# Side-chain changes in a minibinder against a TetR-type protein

The target was an HTH tetR-type domain-containing protein from Actinomycetes.

Target sequence: MSKPTLRADARRNRERVLVAAHEAFAEEGPMVPLDEIARRAGVGAGTVYRHFPSKEALYEAVIVDRIEQMTDQARQLADAGGDPGESFFDFLEMVAEKAMLNLALCDALEGDEHHVADLSAATGFHHQLGRLLARAQEAGAVRDDLESSDMHALIAGYVAIQRRSAGKGLGHVLTDGLRARASR

Starting minibinder: MTAKEKIEEALRILKEAKDEEYEPQISFLEKGLKKIEEGSLSAEDFLEEAKFYLFLNLYIYFFYFFFN

Predicted complex (target, then binder):
């Protein structure tokens, strides 16, 4: 075989480190040493430091990896043979619920919202959300005058409604407004 | 609110979500609170670790939809 094997090995090593970091953070918390992450990944410590020269660089890479995992979830739903309308609204609800939880935790812990490490990862997510929307529109489940760029505002609005209407659950007013009409 | 009270409120919020996905975060906070009550861990130090750990797992949604 050939030189692509060496590049593939480097990509596999990086991925093994990210998986190991994700597992270690979940099990032991964020203070786990990089050497322990290297051990879990089955790579040398030098390999880890070459890919991630600091703990902060590794944290940023884990965040980007989470965006990519959500992008993969959106892609899988968009590729699935299930009901496109149901897939769109279920995904929208899941994203909104996670955003609401994050806001509540930030409020409780009085934490600062800090920066997205790599905005390019968000482009993949927007693309897959657009595919989910387009499939739902083609199936007649979602109104046809929305674009994927509108979804940021709609998700933010849904979250705001749900937070202010606790107990009444008025978010369905917004999601009902996204549905296609039965006739014209 | 004290550091311990902030940790307790975060734990309450996660439990009210009633979602198995958050069980690792709940377990992490419960273990930390036990050590704080036993006197073997500073509440202030644990609060900073908890902020980082929780935001690492959930931070994407907040940044993506409120600062982008």
């Amino acid at each position: 075989m050939s030189k692509p094997t060496l590049r593939a090995d480097a990509r596999r090593n990086r991925e093994r480190v990210l998986v190991a970091a994700h597992e270690a953070f979940a099990e032991e918390g964020p203070m786990v040493p990089l050497d322990e992450i290297a051990r879990r990944a089955g790579v040398g410590a030098g390999t880890v430091y070459r890919h991630f020269p600091s703990k902060e660089a590794l944290y940023e890479a884990v965040i980007v990896d989470r965006i990519e995992q959500m992008t993969d979830q959106a892609r899988q739903l968009a590729d699935a043979g299930g009901d496109p309308g149901e897939s769109f609204f279920d995904f929208l609800e899941m994203v909104a619920e996670k955003a609401m939880l994050n806001l509540a935790l930030c409020d409780a812990l009085e934490g600062d919202e800090h920066h997205v490490a790599d905005l390019s990862a968000a482009t993949g997510f927007h693309h897959q959300l657009g595919r989910l929307l387009a499939r739902a529109q083609e199936a007649g489940a979602v109104r046809d005058d929305l674009e994927s760029s509108d979804m940021h505002a709609l998700i933010a609005g849904y979250v705001a409604i749900q937070r202010r209407s606790a107990g009444k659950g008025l978010g369905h007013v917004l999601t009902d407004g996204l549905r296609a009409r039965a006739s014209r | 609110m004290t550091a311990k009270e902030k940790i307790e409120e975060a734990l309450r919020i996660l439990k009210e979500a009633k979602d198995e996905e958050y069980e690792p975060q709940i377990s992490f906070l419960e273990k930390g609170l036990k050590k704080i009550e036993e006197g073997s861990l500073s509440a202030e130090d644990f609060l900073e670790e908890a902020k980082f750990y929780l935001f690492l797992n959930l931070y994407i949604y907040f940044f993506y939809f409120f600062f982008n």

All structures and outcomes here are computational, resting on predictions rather than laboratory measurements.

## Helix 4 and the region around target Lys98

The first variant changed binder tyrosine 59 to phenylalanine and isoleucine 60 to glycine. Tyr59 had grazed target Asn102, while Ile60 had no consistent partner. The pair was predicted to be neutral and was not retained. The binder shifted, placing Phe59 against target Arg66 and Lys98 and Gly60 near Asn102, while binder Phe55 lost target Gly111. Gains and losses may have cancelled.

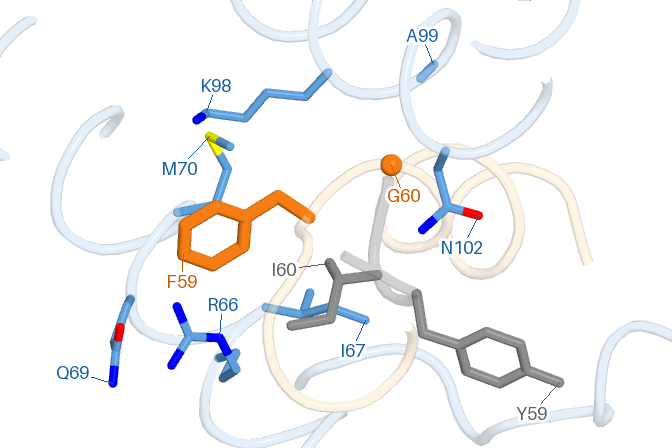
Tyrosine 59 to phenylalanine and isoleucine 60 to glycine near target Arg66, Lys98 and Asn102, with old side chains gray, new ones orange and target residues blue. Each close-up shows one of several predicted models, with close polar atoms joined by dashes; the text goes by what most predictions agree on, which may be fewer bonds.

Binder tyrosine 64, which lacked a stable target contact, was next changed to phenylalanine. Predicted binding stayed about the same, and the starting design remained the current lead. Phe64 packed against target Ala122, Phe125 and Leu129, and its backbone hydrogen-bonded to His152. Why these contacts brought no advantage was unclear.

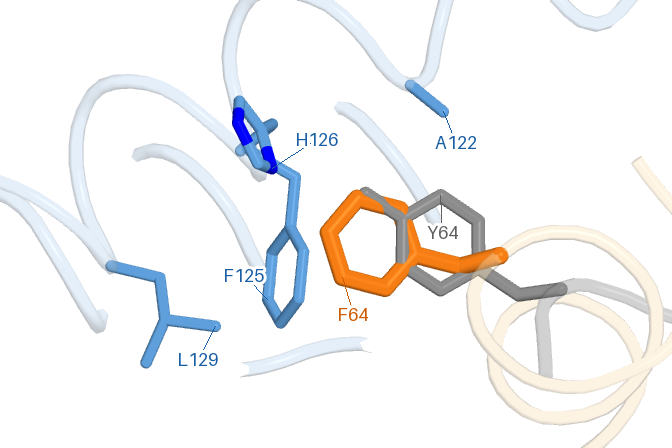
Tyrosine 64 to phenylalanine, with target Ala122, Phe125 and Leu129.

Another variant changed binder glutamate 21, which formed a salt bridge with target Lys98, to arginine. It was predicted to bind worse and was dropped. Arg21 put a positive charge beside the lysine, probably replacing attraction with repulsion.

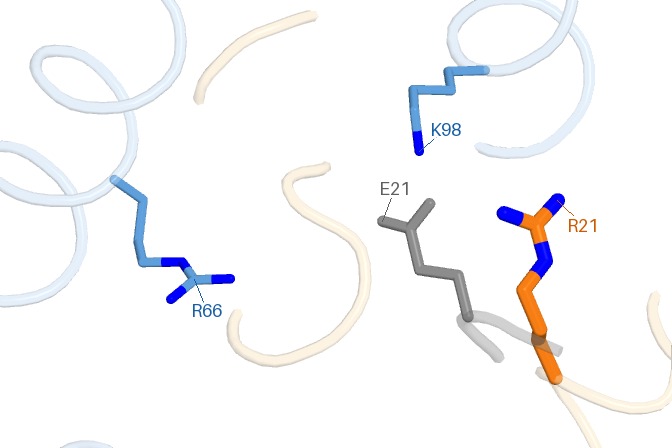
Glutamate 21 to arginine, with target Lys98 and Arg66.

Changing binder tyrosine 61 to phenylalanine altered another ring with no regular target partner. The change was predicted to be neutral and was set aside. Phe61 rested on target Ile63, Val116 and Leu119, a nonpolar surface suited to it, so the contacts did not explain the lack of benefit.

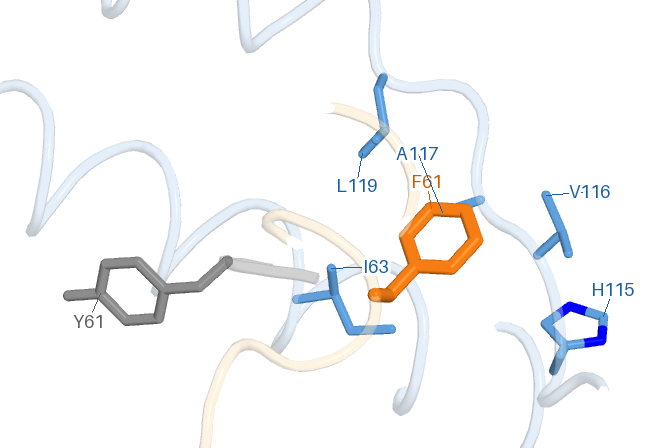
Tyrosine 61 to phenylalanine, with target Ile63, Val116 and Leu119.

## The loop at position 58 and the aromatic tail

In the loop before helix 4, binder leucine 58, which lay against target Asn102 and Leu105, was changed to valine. This was expected neither to help nor to hurt, and leucine stayed. Val58 kept those partners and added Leu101, suggesting that a shorter nonpolar side chain could serve here.

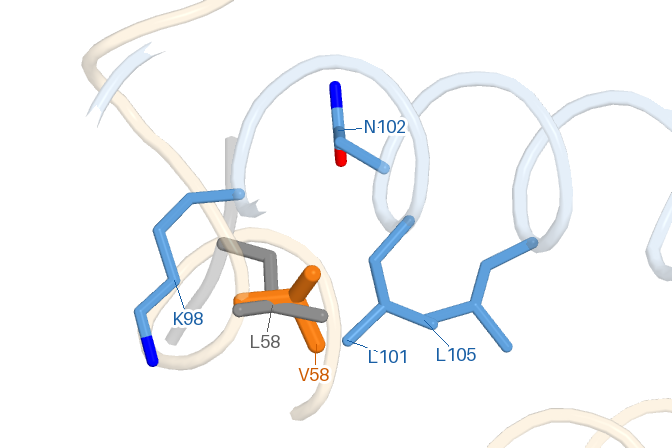
Leucine 58 to valine, with target Leu101, Asn102 and Leu105.

Binder phenylalanine 65, in marginal contact with target Phe125, was then changed to tyrosine. The variant was predicted to bind better and became the current lead. Tyr65 packed against target Leu119 and Ala122. Elsewhere, binder Lys51 hydrogen-bonded to the backbone of target Leu109, the backbone of binder Ile60 bonded to target Asn102, and binder Tyr61 met target His115. The hydroxyl had no identified partner, so the benefit may have come from reseating the ring and its neighbors.

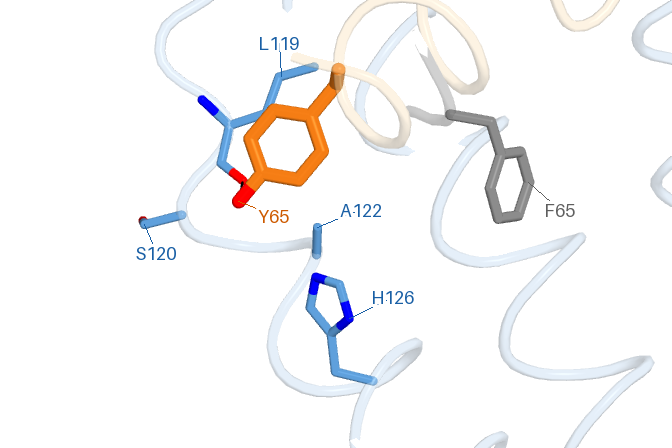
Phenylalanine 65 to tyrosine, with target Leu119, Ser120, Ala122 and His126.

On this background, binder phenylalanine 63 was changed to valine. Its ring had sat against target Val95, Lys98 and Ala99. The change was predicted to be deleterious and was discarded. Val63 touched target Leu103 instead, the binder moved, and binder Leu56 and Tyr59 lost target Phe25 and Met70, respectively. Valine was probably too small to fill the ring's place.

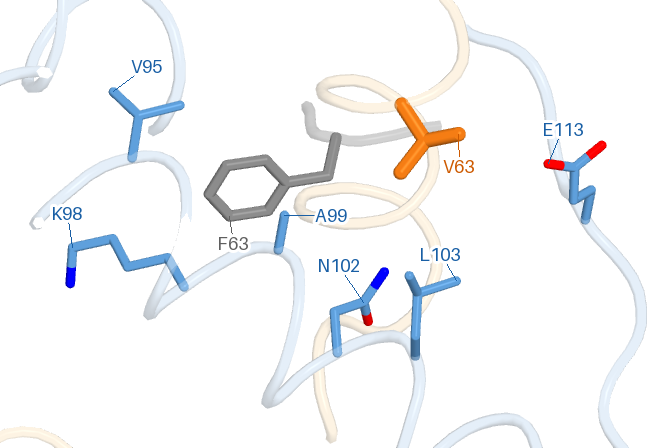
Phenylalanine 63 to valine, with target Val95, Lys98, Ala99 and Leu103.

The next variant combined binder leucine 14 to phenylalanine with phenylalanine 66 to leucine. Leu14 had contacted target Leu101 and Leu105. Phe66 had packed against target Phe125, His126, His152 and Ile155, with a backbone hydrogen bond to His152. Together the changes were expected to hurt, and neither was kept. Phe14 preserved its partners, but Leu66 only brushed the histidines, and binder Tyr65 lost target Leu119. Reduced tail packing may have contributed, although neither change was tested alone.

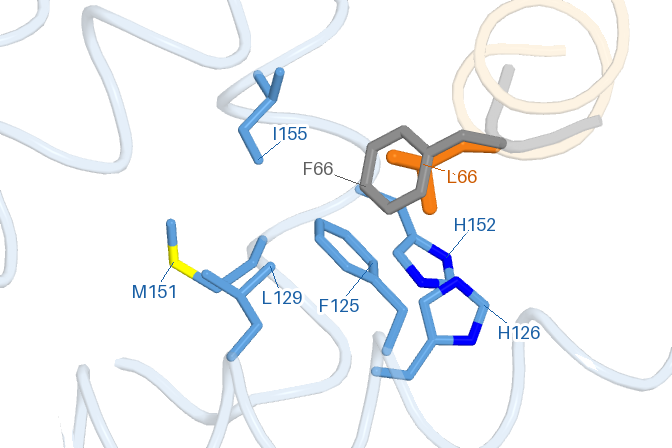
Phenylalanine 66 to leucine, with target Phe125, His126, His152 and Ile155.

Binder leucine 58 to isoleucine was then paired with phenylalanine 66 to aspartate. In the current lead, Leu58 lightly touched target Arg66, Asn102 and Leu105, while Phe66 occupied the site around Phe125 and His152. The pair was predicted to be neutral and was not adopted. Ile58 packed against target Asn102, and Asp66 had no lasting contact. The binder shifted and gained interactions, including a salt bridge from its Asp19 to target Lys98. These may have compensated, and Phe66 was apparently not indispensable.

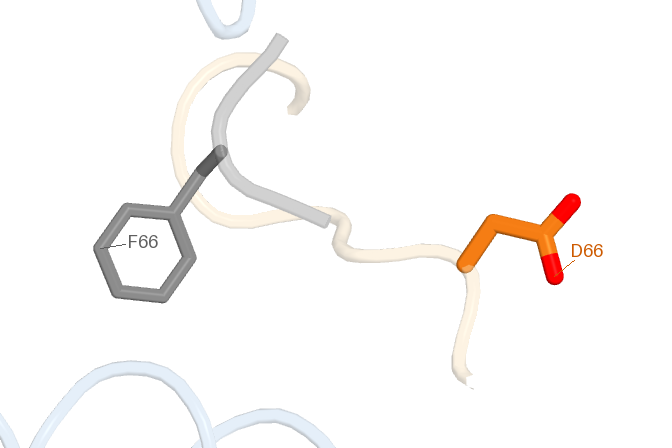
Phenylalanine 66 to aspartate, with no target residue near enough to be drawn.

## Contacts from helices 2, 3 and 4

Binder tyrosine 22 to valine was tested with leucine 56 to glutamine. Tyr22 had rested on target Leu101, and Leu56 on target Phe25, Val62 and Ile63. This variant was predicted to bind worse and was rejected. Val22 scarcely reached Leu101, Gln56 retained only Phe25, and hydrogen bonds from binder Lys51, Asn57 and Ile60 disappeared. Either the smaller side chain or the polar amide on a hydrophobic patch could have been responsible.

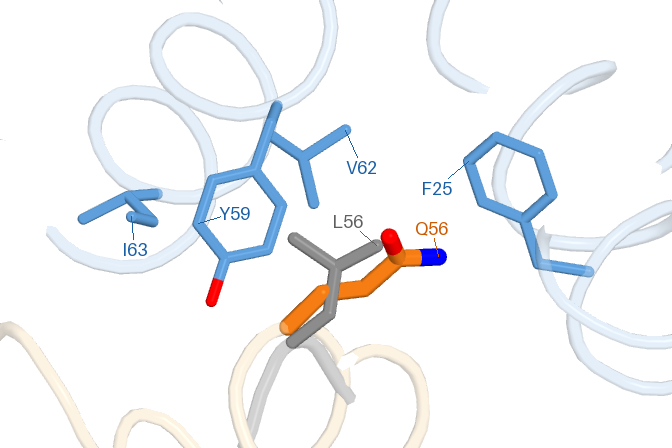
Leucine 56 to glutamine, with target Phe25, Tyr59, Val62 and Ile63.

A further variant changed binder tyrosine 59 to glycine and tyrosine 65 back to phenylalanine. Tyr59 had lain against target Arg66, Met70 and Lys98, and Tyr65 against Leu119 and Ala122. Predicted binding was similar, so the current lead stood. In a shifted pose, Gly59 grazed target Asn102 and Phe65 found Val95 and Ile155, new packing that perhaps offset the losses.

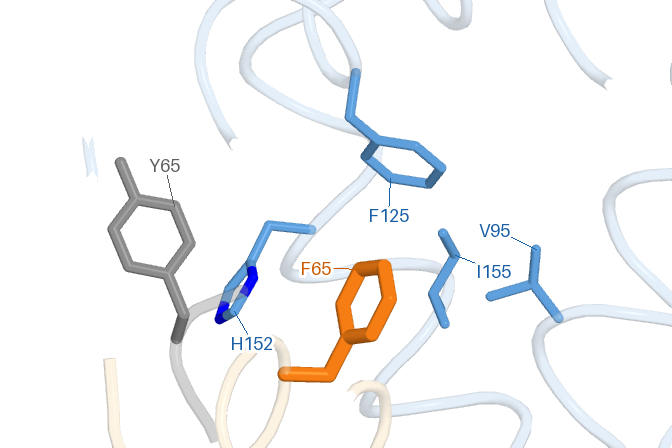
Tyrosine 65 to phenylalanine, with target Val95, Phe125, His152 and Ile155.

Binder glutamate 49, adjoining target Pro30, was changed to aspartate. The change was predicted to be neutral and was not carried forward. Asp49 kept the charge and the proline contact, which suggested that the extra length mattered little.

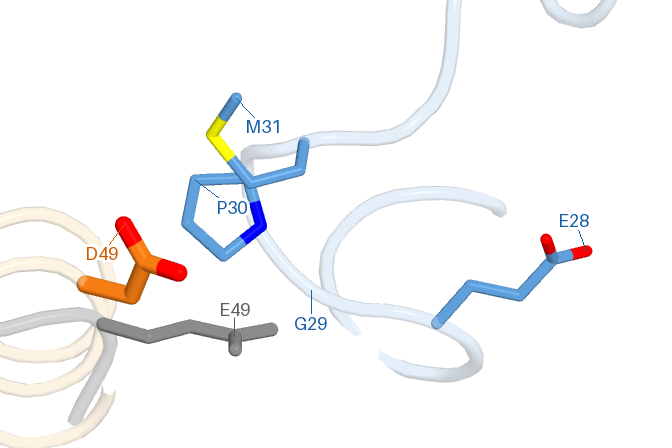
Glutamate 49 to aspartate, with target Pro30 and Met31.

Binder tyrosine 59 to phenylalanine was next combined with tyrosine 65 to phenylalanine. The tyrosines had occupied the target sites around Met70 and Leu119, respectively. The combination was predicted to be deleterious and was abandoned. The binder moved, leaving Phe59 just touching target Asn102 and Phe65 without a settled partner. Binder Ile60 also lost target Asn102 and Cys106 interactions. Unlike in the Gly59 variant, Phe65 found no alternative site, which may explain the difference.

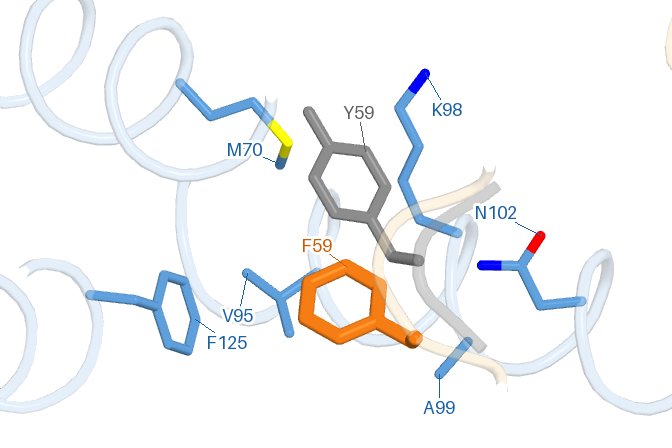
Tyrosine 59 to phenylalanine, with target Met70, Lys98 and Asn102.

Binder tyrosine 59 to phenylalanine was also tested alone, again replacing the residue that met target Arg66, Met70 and Lys98. No appreciable effect on binding was predicted, and tyrosine was retained. Phe59 still packed against Arg66 and Met70. The hydroxyl of Tyr59 therefore seemed dispensable, and the preceding loss probably depended on removing Tyr65.

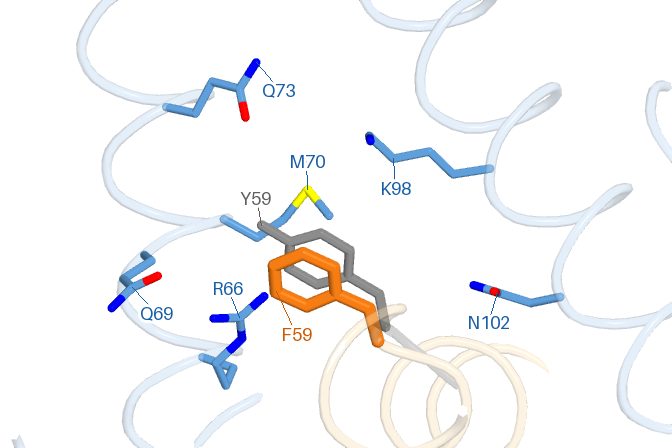
Tyrosine 59 to phenylalanine, with target Arg66, Met70 and Lys98.

Binder phenylalanine 28 to tyrosine was introduced with phenylalanine 52 to leucine. Phe28 had skimmed target Gly29, and Phe52 had packed against target Pro30. The pair was predicted to be beneficial and became the current lead. Tyr28 lightly touched Gly29 and Pro30, while Leu52 contacted both Pro30 and target Tyr59. Binder Tyr53 and Phe55 gained target Pro30 and His114, respectively, although some other contacts were lost. Helix 3 may have seated better, but neither change could be credited separately.

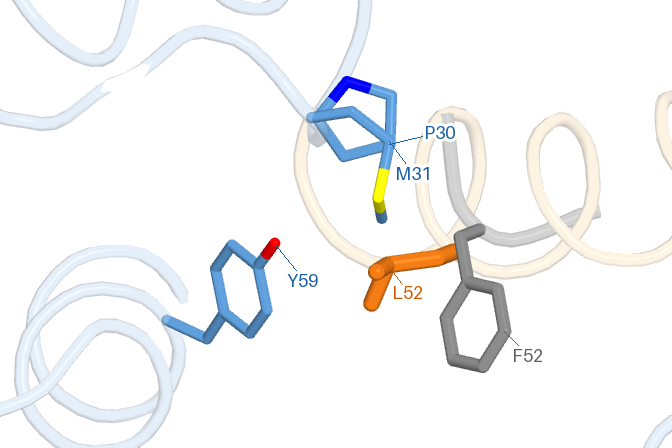
Phenylalanine 52 to leucine, with target Pro30, Met31 and Tyr59.

## The resulting interface

The best design carried phenylalanine 28 to tyrosine, phenylalanine 52 to leucine and phenylalanine 65 to tyrosine. It was predicted to bind far better than the starting design, with a confidently modelled interface.

Final sequence: MTAKEKIEEALRILKEAKDEEYEPQISYLEKGLKKIEEGSLSAEDFLEEAKLYLFLNLYIYFFYYFFN

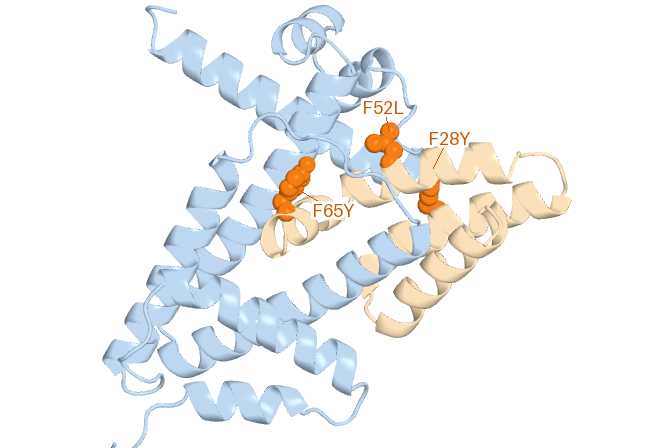
The final complex, with the target pale blue, the binder pale orange and the changed side chains as orange spheres.

The predictions favored a largely hydrophobic interface carried by binder helices 3 and 4. On helix 3, binder Leu52, Tyr53 and Leu56 covered the target surface around Phe25, Pro30 and Tyr59. On helix 4, the predictions favored a large ring at position 63 against target Val95, Lys98 and Ala99, and tyrosine at 65 near target Leu119. Binder Phe62, Phe66 and Phe67 extended the packing across target Met70, Phe125 and Ile155. Binder Ile13, Leu14 and Tyr22 covered target Leu101 and Leu105, while salt bridges joined binder Glu21 to target Lys98 and binder Lys6 to target Glu110.

Binder positions 49, 58, 59, 61 and 64 tolerated conservative changes individually, and added contacts alone did not ensure a predicted gain. The predictions argued most directly against a positive charge at binder position 21 and a small side chain at 63. Less certainly, because the changes came in pairs, they favored keeping binder Leu14 with Phe66, Tyr22 with Leu56, and Tyr28 with Leu52.